Designing a minibinder against an AraC-type arabinose-binding domain

An arginine stands in a loop at this site, its long, positively charged side chain within reach of a binder. Nearby lie more arginines, a histidine and a patch of isoleucine and leucine. The target was a bacterial protein containing an AraC-type arabinose-binding/dimerisation domain, and the binder was a helical chain of 71 residues. Every structure and effect described here was predicted by computer, and none was measured.

Target sequence: MTMKKITITGCVIFAFATLVYAQTSMPPATYVKANDIGLTLASSMEQRPALGIGTIISGDDFNINFIRRNAPAGAIIHEQGTELHYITEGAGILVTGGRSIRPAGGGSANIEGGYAQRVTVGDAILIPAGTPHQYTAVEGVVGYLEVRFKAAQY

Starting binder: MTLEELIELLEIILKDEEAGEKLIKKYLNDEEVSPKYKSLLRFLRDAIHEDYNDVYEMYEEYKEKLKEEKQ

Folding the sequences together gives this model.
Amino acid sequence: MTMKKITITGCVIFAFATLVYAQTSMPPATYVKANDIGLTLASSMEQRPALGIGTIISGDDFNINFIRRNAPAGAIIHEQGTELHYITEGAGILVTGGRSIRPAGGGSANIEGGYAQRVTVGDAILIPAGTPHQYTAVEGVVGYLEVRFKAAQY
Amino acid sequence: MTLEELIELLEIILKDEEAGEKLIKKYLNDEEVSPKYKSLLRFLRDAIHEDYNDVYEMYEEYKEKLKEEKQ
Repeated sequence: MTMKKITITGCVIFAFATLVYAQTSMPPATYVKANDIGLTLASSMEQRPALGIGTIISGDDFNINFIRRNAPAGAIIHEQGTELHYITEGAGILVTGGRSIRPAGGGSANIEGGYAQRVTVGDAILIPAGTPHQYTAVEGVVGYLEVRFKAAQY
Repeated sequence: MTLEELIELLEIILKDEEAGEKLIKKYLNDEEVSPKYKSLLRFLRDAIHEDYNDVYEMYEEYKEKLKEEKQ
């Protein structure tokens, strides 16, 4: 007679323990080693000596990279992405705004009518989506943390 | 992947980087795309956000290559 009662009690305890284990904790931070960023940067520069891209995070809502420019670049527009540049190395001239114009005979697009700013270590620049930007000069190199993300509009 | 498809991809990238990136991801997931083309696609994926000049130069070069193949 006592054996039938034990079976019922065991089922209830098992079900309760299963519910307790279903509780989740929040995920930890994503950690990316400096050495791994450096290896991707070095590999990138083997293909593109003038432009290194050290991957940090590649995602749907945002991308985070370390960028190192050894030479001036053409004009860039991200229609969907707002971009933070935080300068970590060297200095350069960053032109923002205006219009991006590609020469009829070919070559890089350039900004007309933009605002030129010398940028150096510790400077932060926020480039709105749709705003042209161009590094028109580097002083040796310019390196920066780059965060590109989709921002809400008001 | 054909040369015509590559030229079309480069045109899309130069006009609309988000559409270009989606198409690159589609080709990268395609088992019929060769490893050599997948290397090129990964190079393009990185370039479309940081230096359009490489994309533009490749586009002009491959258009010329296509004309030579059709002569």

That loop arginine, the target's Arg48, began in contact with the binder's Phe43 and Asp54. Binder Glu50 lay against target Ile53 and Ile67 and formed salt bridges with Arg69 and Arg148. On other helices, binder Glu17 reached target His78, and binder Asn53 reached target Ser108.

1. The first design changed Tyr52 to Gln in the binder's fourth helix, and it scored above the start. The tyrosine had only grazed target Ala75 and Arg102, and the glutamine just brushed Arg102. Elsewhere, binder Ala47 settled against target Arg48, while binder His49 and Tyr56 each lost some packing. These contacts offered no clear explanation, but Gln52 was carried forward.

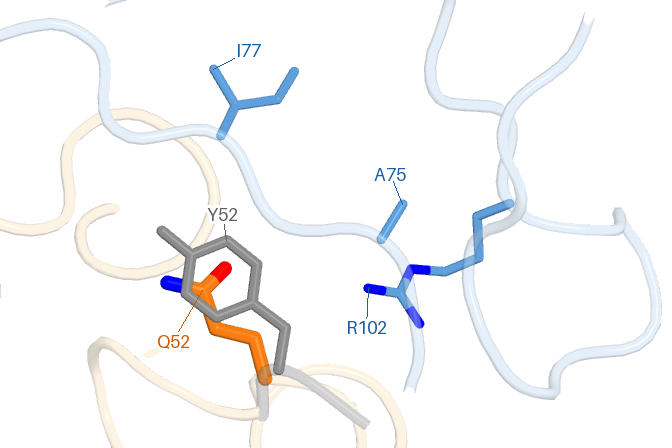
Tyr52 to Gln near target Ala75, Ile77 and Arg102, with the old side chain in gray, the new one in orange and target residues in blue. Only one of the repeated predictions is pictured each time, with dashes for its possible hydrogen bonds; some don't hold up in repeat predictions, and the text doesn't count them.

2. Phe43 to Leu and Glu50 to Asp, both in the third helix, together scored below the best design so far. Leu43 touched target Gln47 in place of Arg48. The shorter Asp50 kept the salt bridge to target Arg69 and found another to Arg48, but lost Ile53, Ile67 and Arg148, and the whole binder shifted. Reduced reach may have mattered, although the two substitutions were not separated.

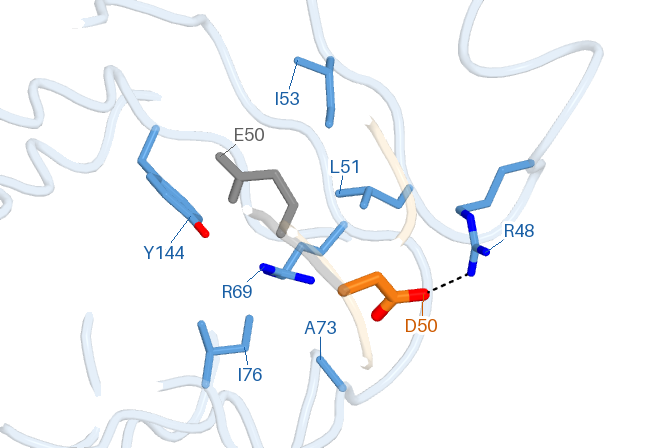
Glu50 to Asp, with target Arg48, Leu51, Ile53 and Arg69.

3. Asp54 to Asn, in the fourth helix, was predicted to be deleterious. The aspartate had formed a salt bridge with target Arg48, whereas the asparagine only skimmed Arg48 and Leu51. Because these side chains are nearly the same shape, the lost negative charge was the likely cause.

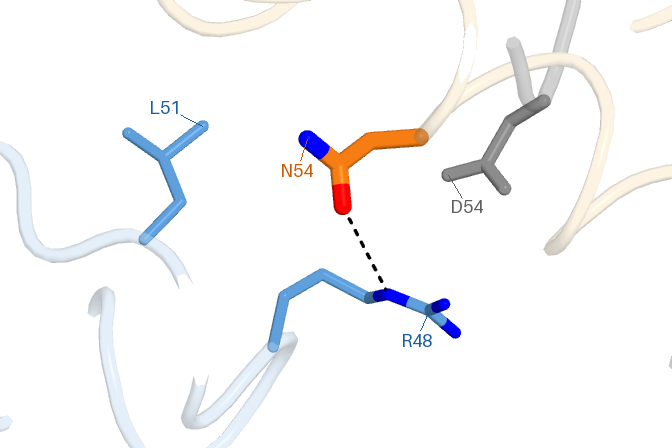
Asp54 to Asn beside target Arg48 and Leu51.

4. Next came Asn53 to Tyr with Asp54 to Trp, and the design scored far below the best so far. The model could no longer place the binder reliably. Asn53 had hydrogen-bonded to target Arg102 and Ser108, and Asp54 had paired with Arg48. Two large rings presumably suited these polar partners poorly, but the share of each was unknown.

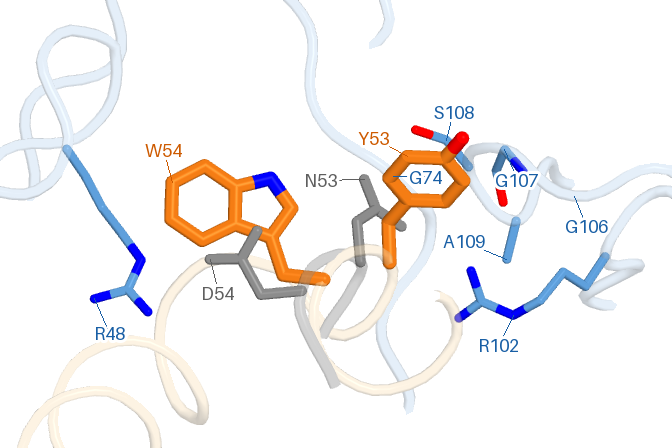
Asn53 to Tyr and Asp54 to Trp laid onto the earlier design's pose, near target Arg48, Arg102 and Ser108.

5. Asp16 to Ser, in a binder loop, together with Glu50 to Gln, was predicted to be strongly deleterious. Asp16 had made only glancing contact with target Gln80, while Glu50 had held salt bridges to Arg69 and Arg148, which a neutral amide cannot form. With no dependable placement of the binder, and both changes made at once, the cause remained open.

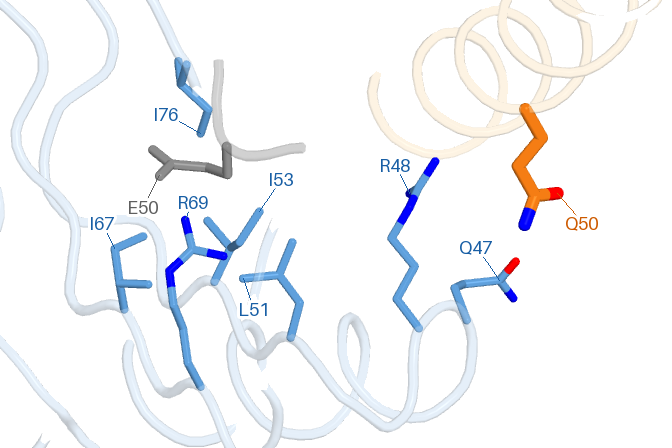
Glu50 to Gln laid onto the earlier design's pose, among target Leu51, Ile53, Ile67 and Arg69.

6. Phe43 to Tyr was predicted to be beneficial. The ring still rested against target Arg48, and the backbone hydrogen bond to that residue survived, but the tyrosine also reached Gln47. Binder Gln52 meanwhile gained a hydrogen bond to the backbone of target Ile77. The hydroxyl seemed to extend the ring's contact over a polar surface, and Tyr43 was kept.

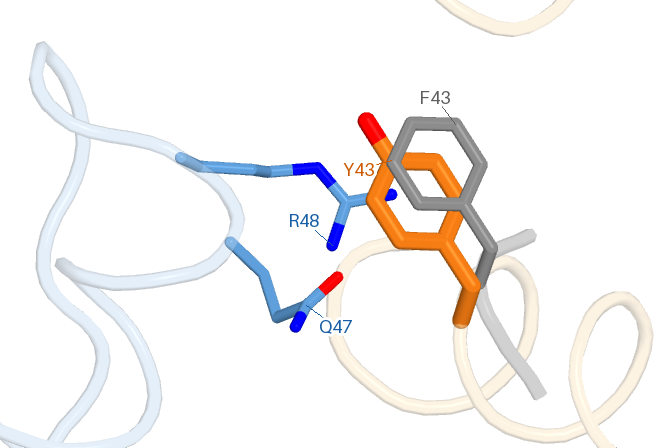
Phe43 to Tyr against target Gln47 and Arg48.

7. Combining Asp51 to Gln with Asp54 to Trp put the design far below the best so far. Asp51, in the loop before the binder's last helix, had lightly touched target Arg48, Leu51 and Ile76, and Asp54 had supplied a salt bridge to Arg48. No credible arrangement of the complex emerged. Removing two negative charges near the same arginine was a plausible reason.

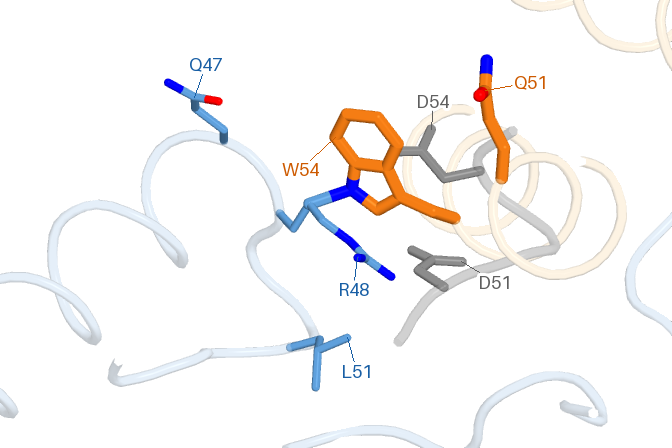
Asp51 to Gln and Asp54 to Trp, with target Gln47, Arg48 and Leu51.

8. With Asn53 to Asp, the design scored above the best so far. The aspartate preserved the packing and hydrogen bond with target Ser108, as well as the hydrogen bond to the backbone of Ala109. The hydrogen bond to Arg102 became a salt bridge. This substitution apparently added a complementary charge without disturbing the fit, and it joined Gln52 and Tyr43.

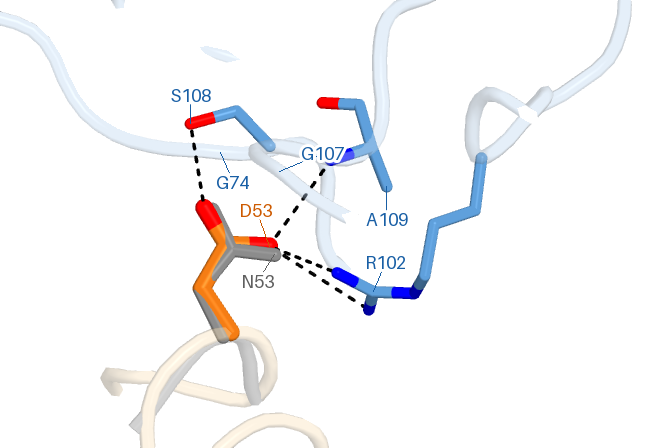
Asn53 to Asp beside target Arg102, Ser108 and Ala109.

9. Asp46 to Met, in the third helix, was predicted to be deleterious. The aspartate had sat at the fringe of target Arg48 and Ile53, and the methionine made firmer contact with Ile53. However, binder Tyr43 lost its contact with target Gln47 and its backbone hydrogen bond to Arg48. The new hydrophobic contact, and small gains elsewhere, may not have repaid that disruption.

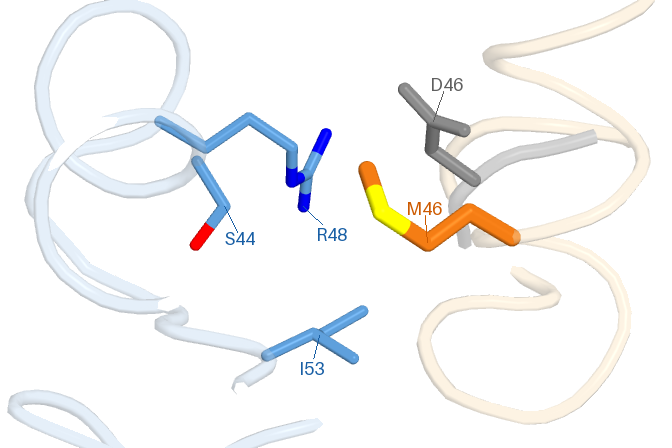
Asp46 to Met near target Ser44, Arg48 and Ile53.

10. The design carrying Glu50 to Leu scored below the best so far. Leucine still lay against target Ile53 and Ile67 and kept the backbone hydrogen bond to Arg69. It gave up Leu51 and the salt bridges to Arg69 and Arg148. Although it also removed a charge close to the target's Glu83 and Glu146, this partly polar pocket appeared to need more than a hydrocarbon.

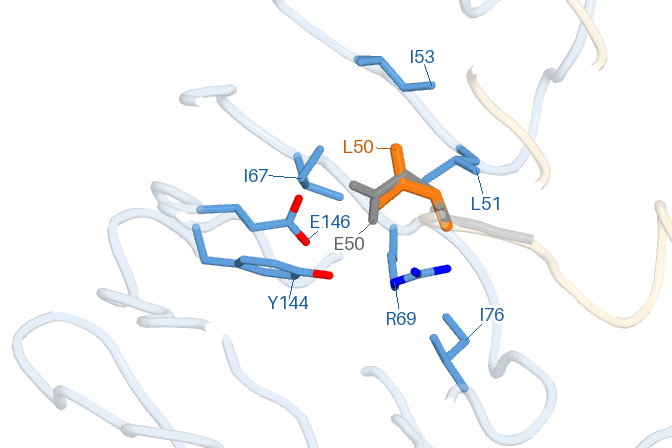
Glu50 to Leu among target Leu51, Ile53, Ile67, Arg69 and Glu146.

11. For Glu17 to Arg, in the second helix, the prediction was strongly deleterious. The glutamate's hydrogen bond to target His78 disappeared, and the arginine bonded to the backbone of Ile77 instead. Binder Gln52 lost its own bond to that backbone, along with its packing against target Ile76. The long arginine may therefore have displaced a useful neighbor while abandoning the histidine.

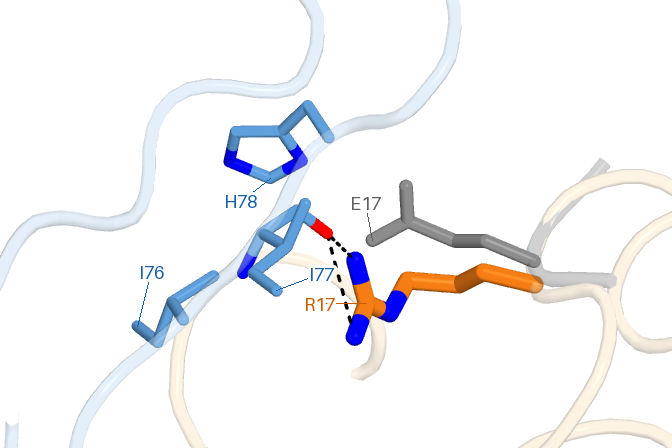
Glu17 to Arg, with target Ile76, Ile77 and His78.

12. His49 to Glu, in the third helix, and Tyr56 to Trp, in the fourth, were jointly predicted to be beneficial. Glu49 retained the backbone hydrogen bond to target His78 and the contact with Arg148, and it added a salt bridge to Arg148. Trp56 leaned against target Arg102 as the tyrosine had, and binder Asp46 closed in on target Ile53. Either the new charge pair or the broader ring could have helped, and both were carried forward.

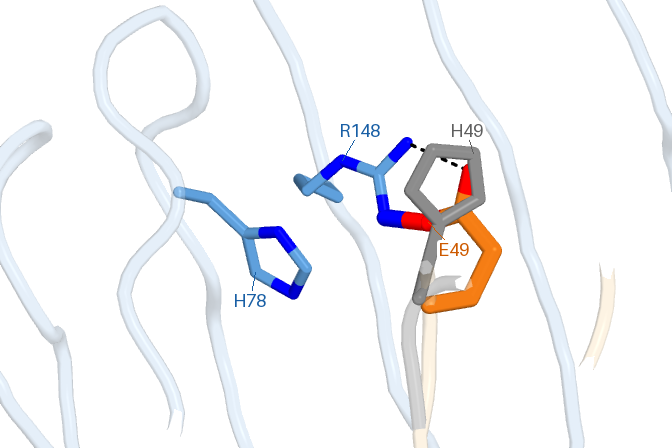
His49 to Glu beside target His78 and Arg148.

13. Asp54 to Trp, now on its own, scored below the best design so far. The salt bridge to target Arg48 vanished, and the tryptophan found no lasting partner. Asparagine had also lost ground here, so the charge seemed to be what this position contributed, and bulk did not replace it.

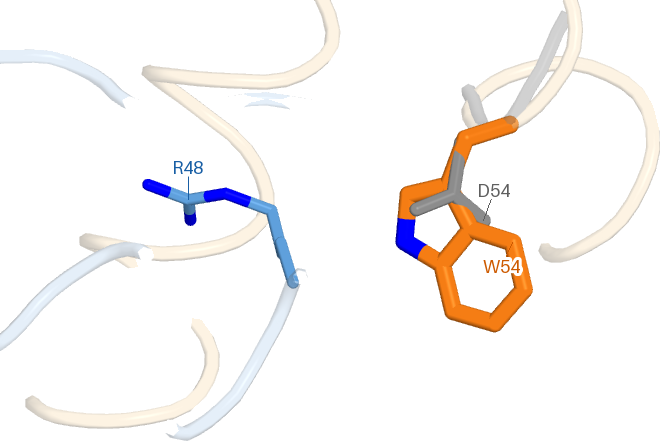
Asp54 to Trp near target Arg48.

14. Glu50 to Gln, this time alone, was predicted to be neutral and was not adopted. Glutamine kept the packing against target Leu51, Ile53 and Ile67. It traded the Arg69 salt bridge for hydrogen bonds to Arg69 and Glu146, the latter formerly an awkward like charge. Length and polarity thus seemed sufficient, perhaps because binder Glu49 now handled target Arg148. The fifth design had lacked Glu49 and also changed Asp16, so it was not directly comparable.

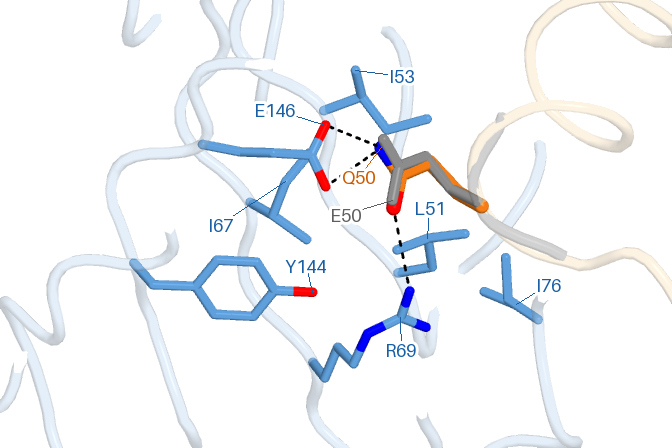
Glu50 to Gln among target Leu51, Ile53, Ile67, Arg69 and Glu146.

15. Glu17 to Phe, paired with Asp54 to Trp, scored far below the best design so far. Neither ring could reproduce the old interactions, a hydrogen bond to target His78 and a salt bridge to Arg48, and the binder's position became uncertain. Since Trp54 alone had cost less, the change at binder position 17 probably added to the damage.

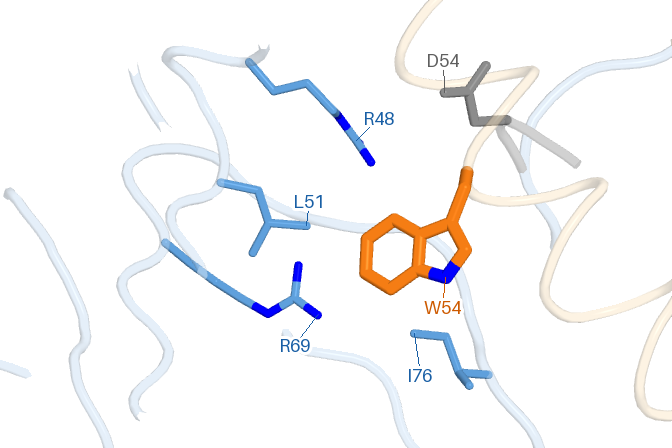
Asp54 to Trp, with target Arg48, Leu51, Arg69 and Ile76.

16. Glu21 to Leu, in the second helix, with Asp53 to Asn, was predicted to be strongly deleterious. Neither residue at binder position 21 made persistent contact with the target. Asn53 kept the bonds to target Ser108 and Ala109, but the Arg102 salt bridge reverted to a hydrogen bond. That undid an earlier gain, although a contribution from the leucine could not be excluded.

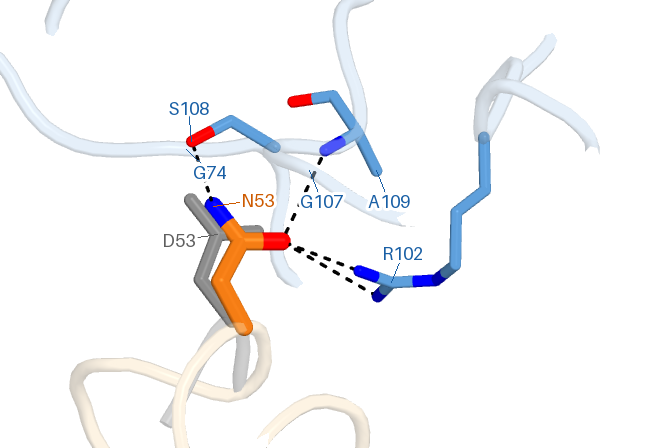
Asp53 to Asn beside target Arg102, Ser108 and Ala109.

17. Asp53 to Glu scored far below the best design so far. The glutamate still touched and hydrogen-bonded to target Ser108, but lost both the Arg102 salt bridge and the bond to the Ala109 backbone. The charge was unchanged, so one extra methylene had presumably carried the carboxylate out of position.

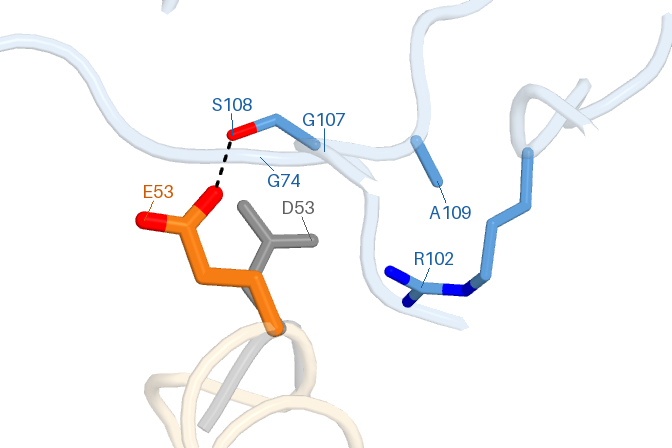
Asp53 to Glu beside target Arg102, Ser108 and Ala109.

The best design overall was the twelfth, which scored far above the start and had a confidently modelled interface. It carried Phe43 to Tyr, His49 to Glu, Tyr52 to Gln, Asn53 to Asp and Tyr56 to Trp.

Final binder: MTLEELIELLEIILKDEEAGEKLIKKYLNDEEVSPKYKSLLRYLRDAIEEDQDDVWEMYEEYKEKLKEEKQ

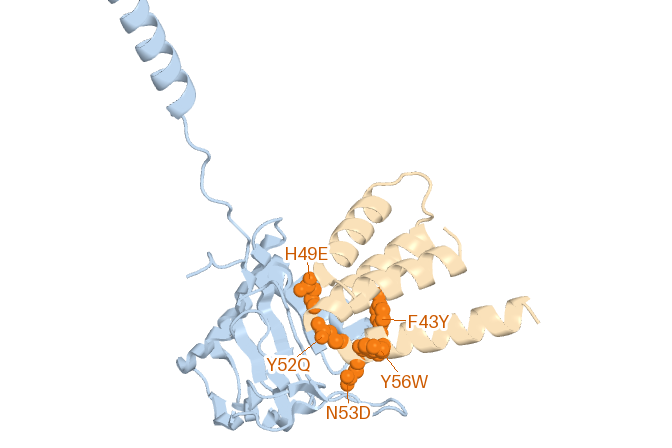
The whole final complex, with the target in pale blue, the binder in pale orange and the side chains that differ from the start as orange spheres.

So what did this target want? The predictions favored well-placed acids facing its arginines. Binder Asp53 needed both its charge and its short reach to meet target Arg102, Ser108 and Ala109. Binder Asp54, joined in the final model by Asp51, paired with target Arg48. Binder Glu49 met target Arg148, although its benefit was seen only together with Trp56.

At binder position 50, the predictions favored a long side chain with a polar tip, Glu or, in the final background, Gln, crossing the target's hydrophobic patch to Arg69. They also favored Tyr43 against target Gln47 and Arg48, Gln52 beside target Ile76 and Ile77, and Glu17 at target His78. The changes to avoid were hydrophobic replacements at binder positions 46, 50 and 54, arginine at 17, loss of charge at 53 or 54, and a longer acid at 53.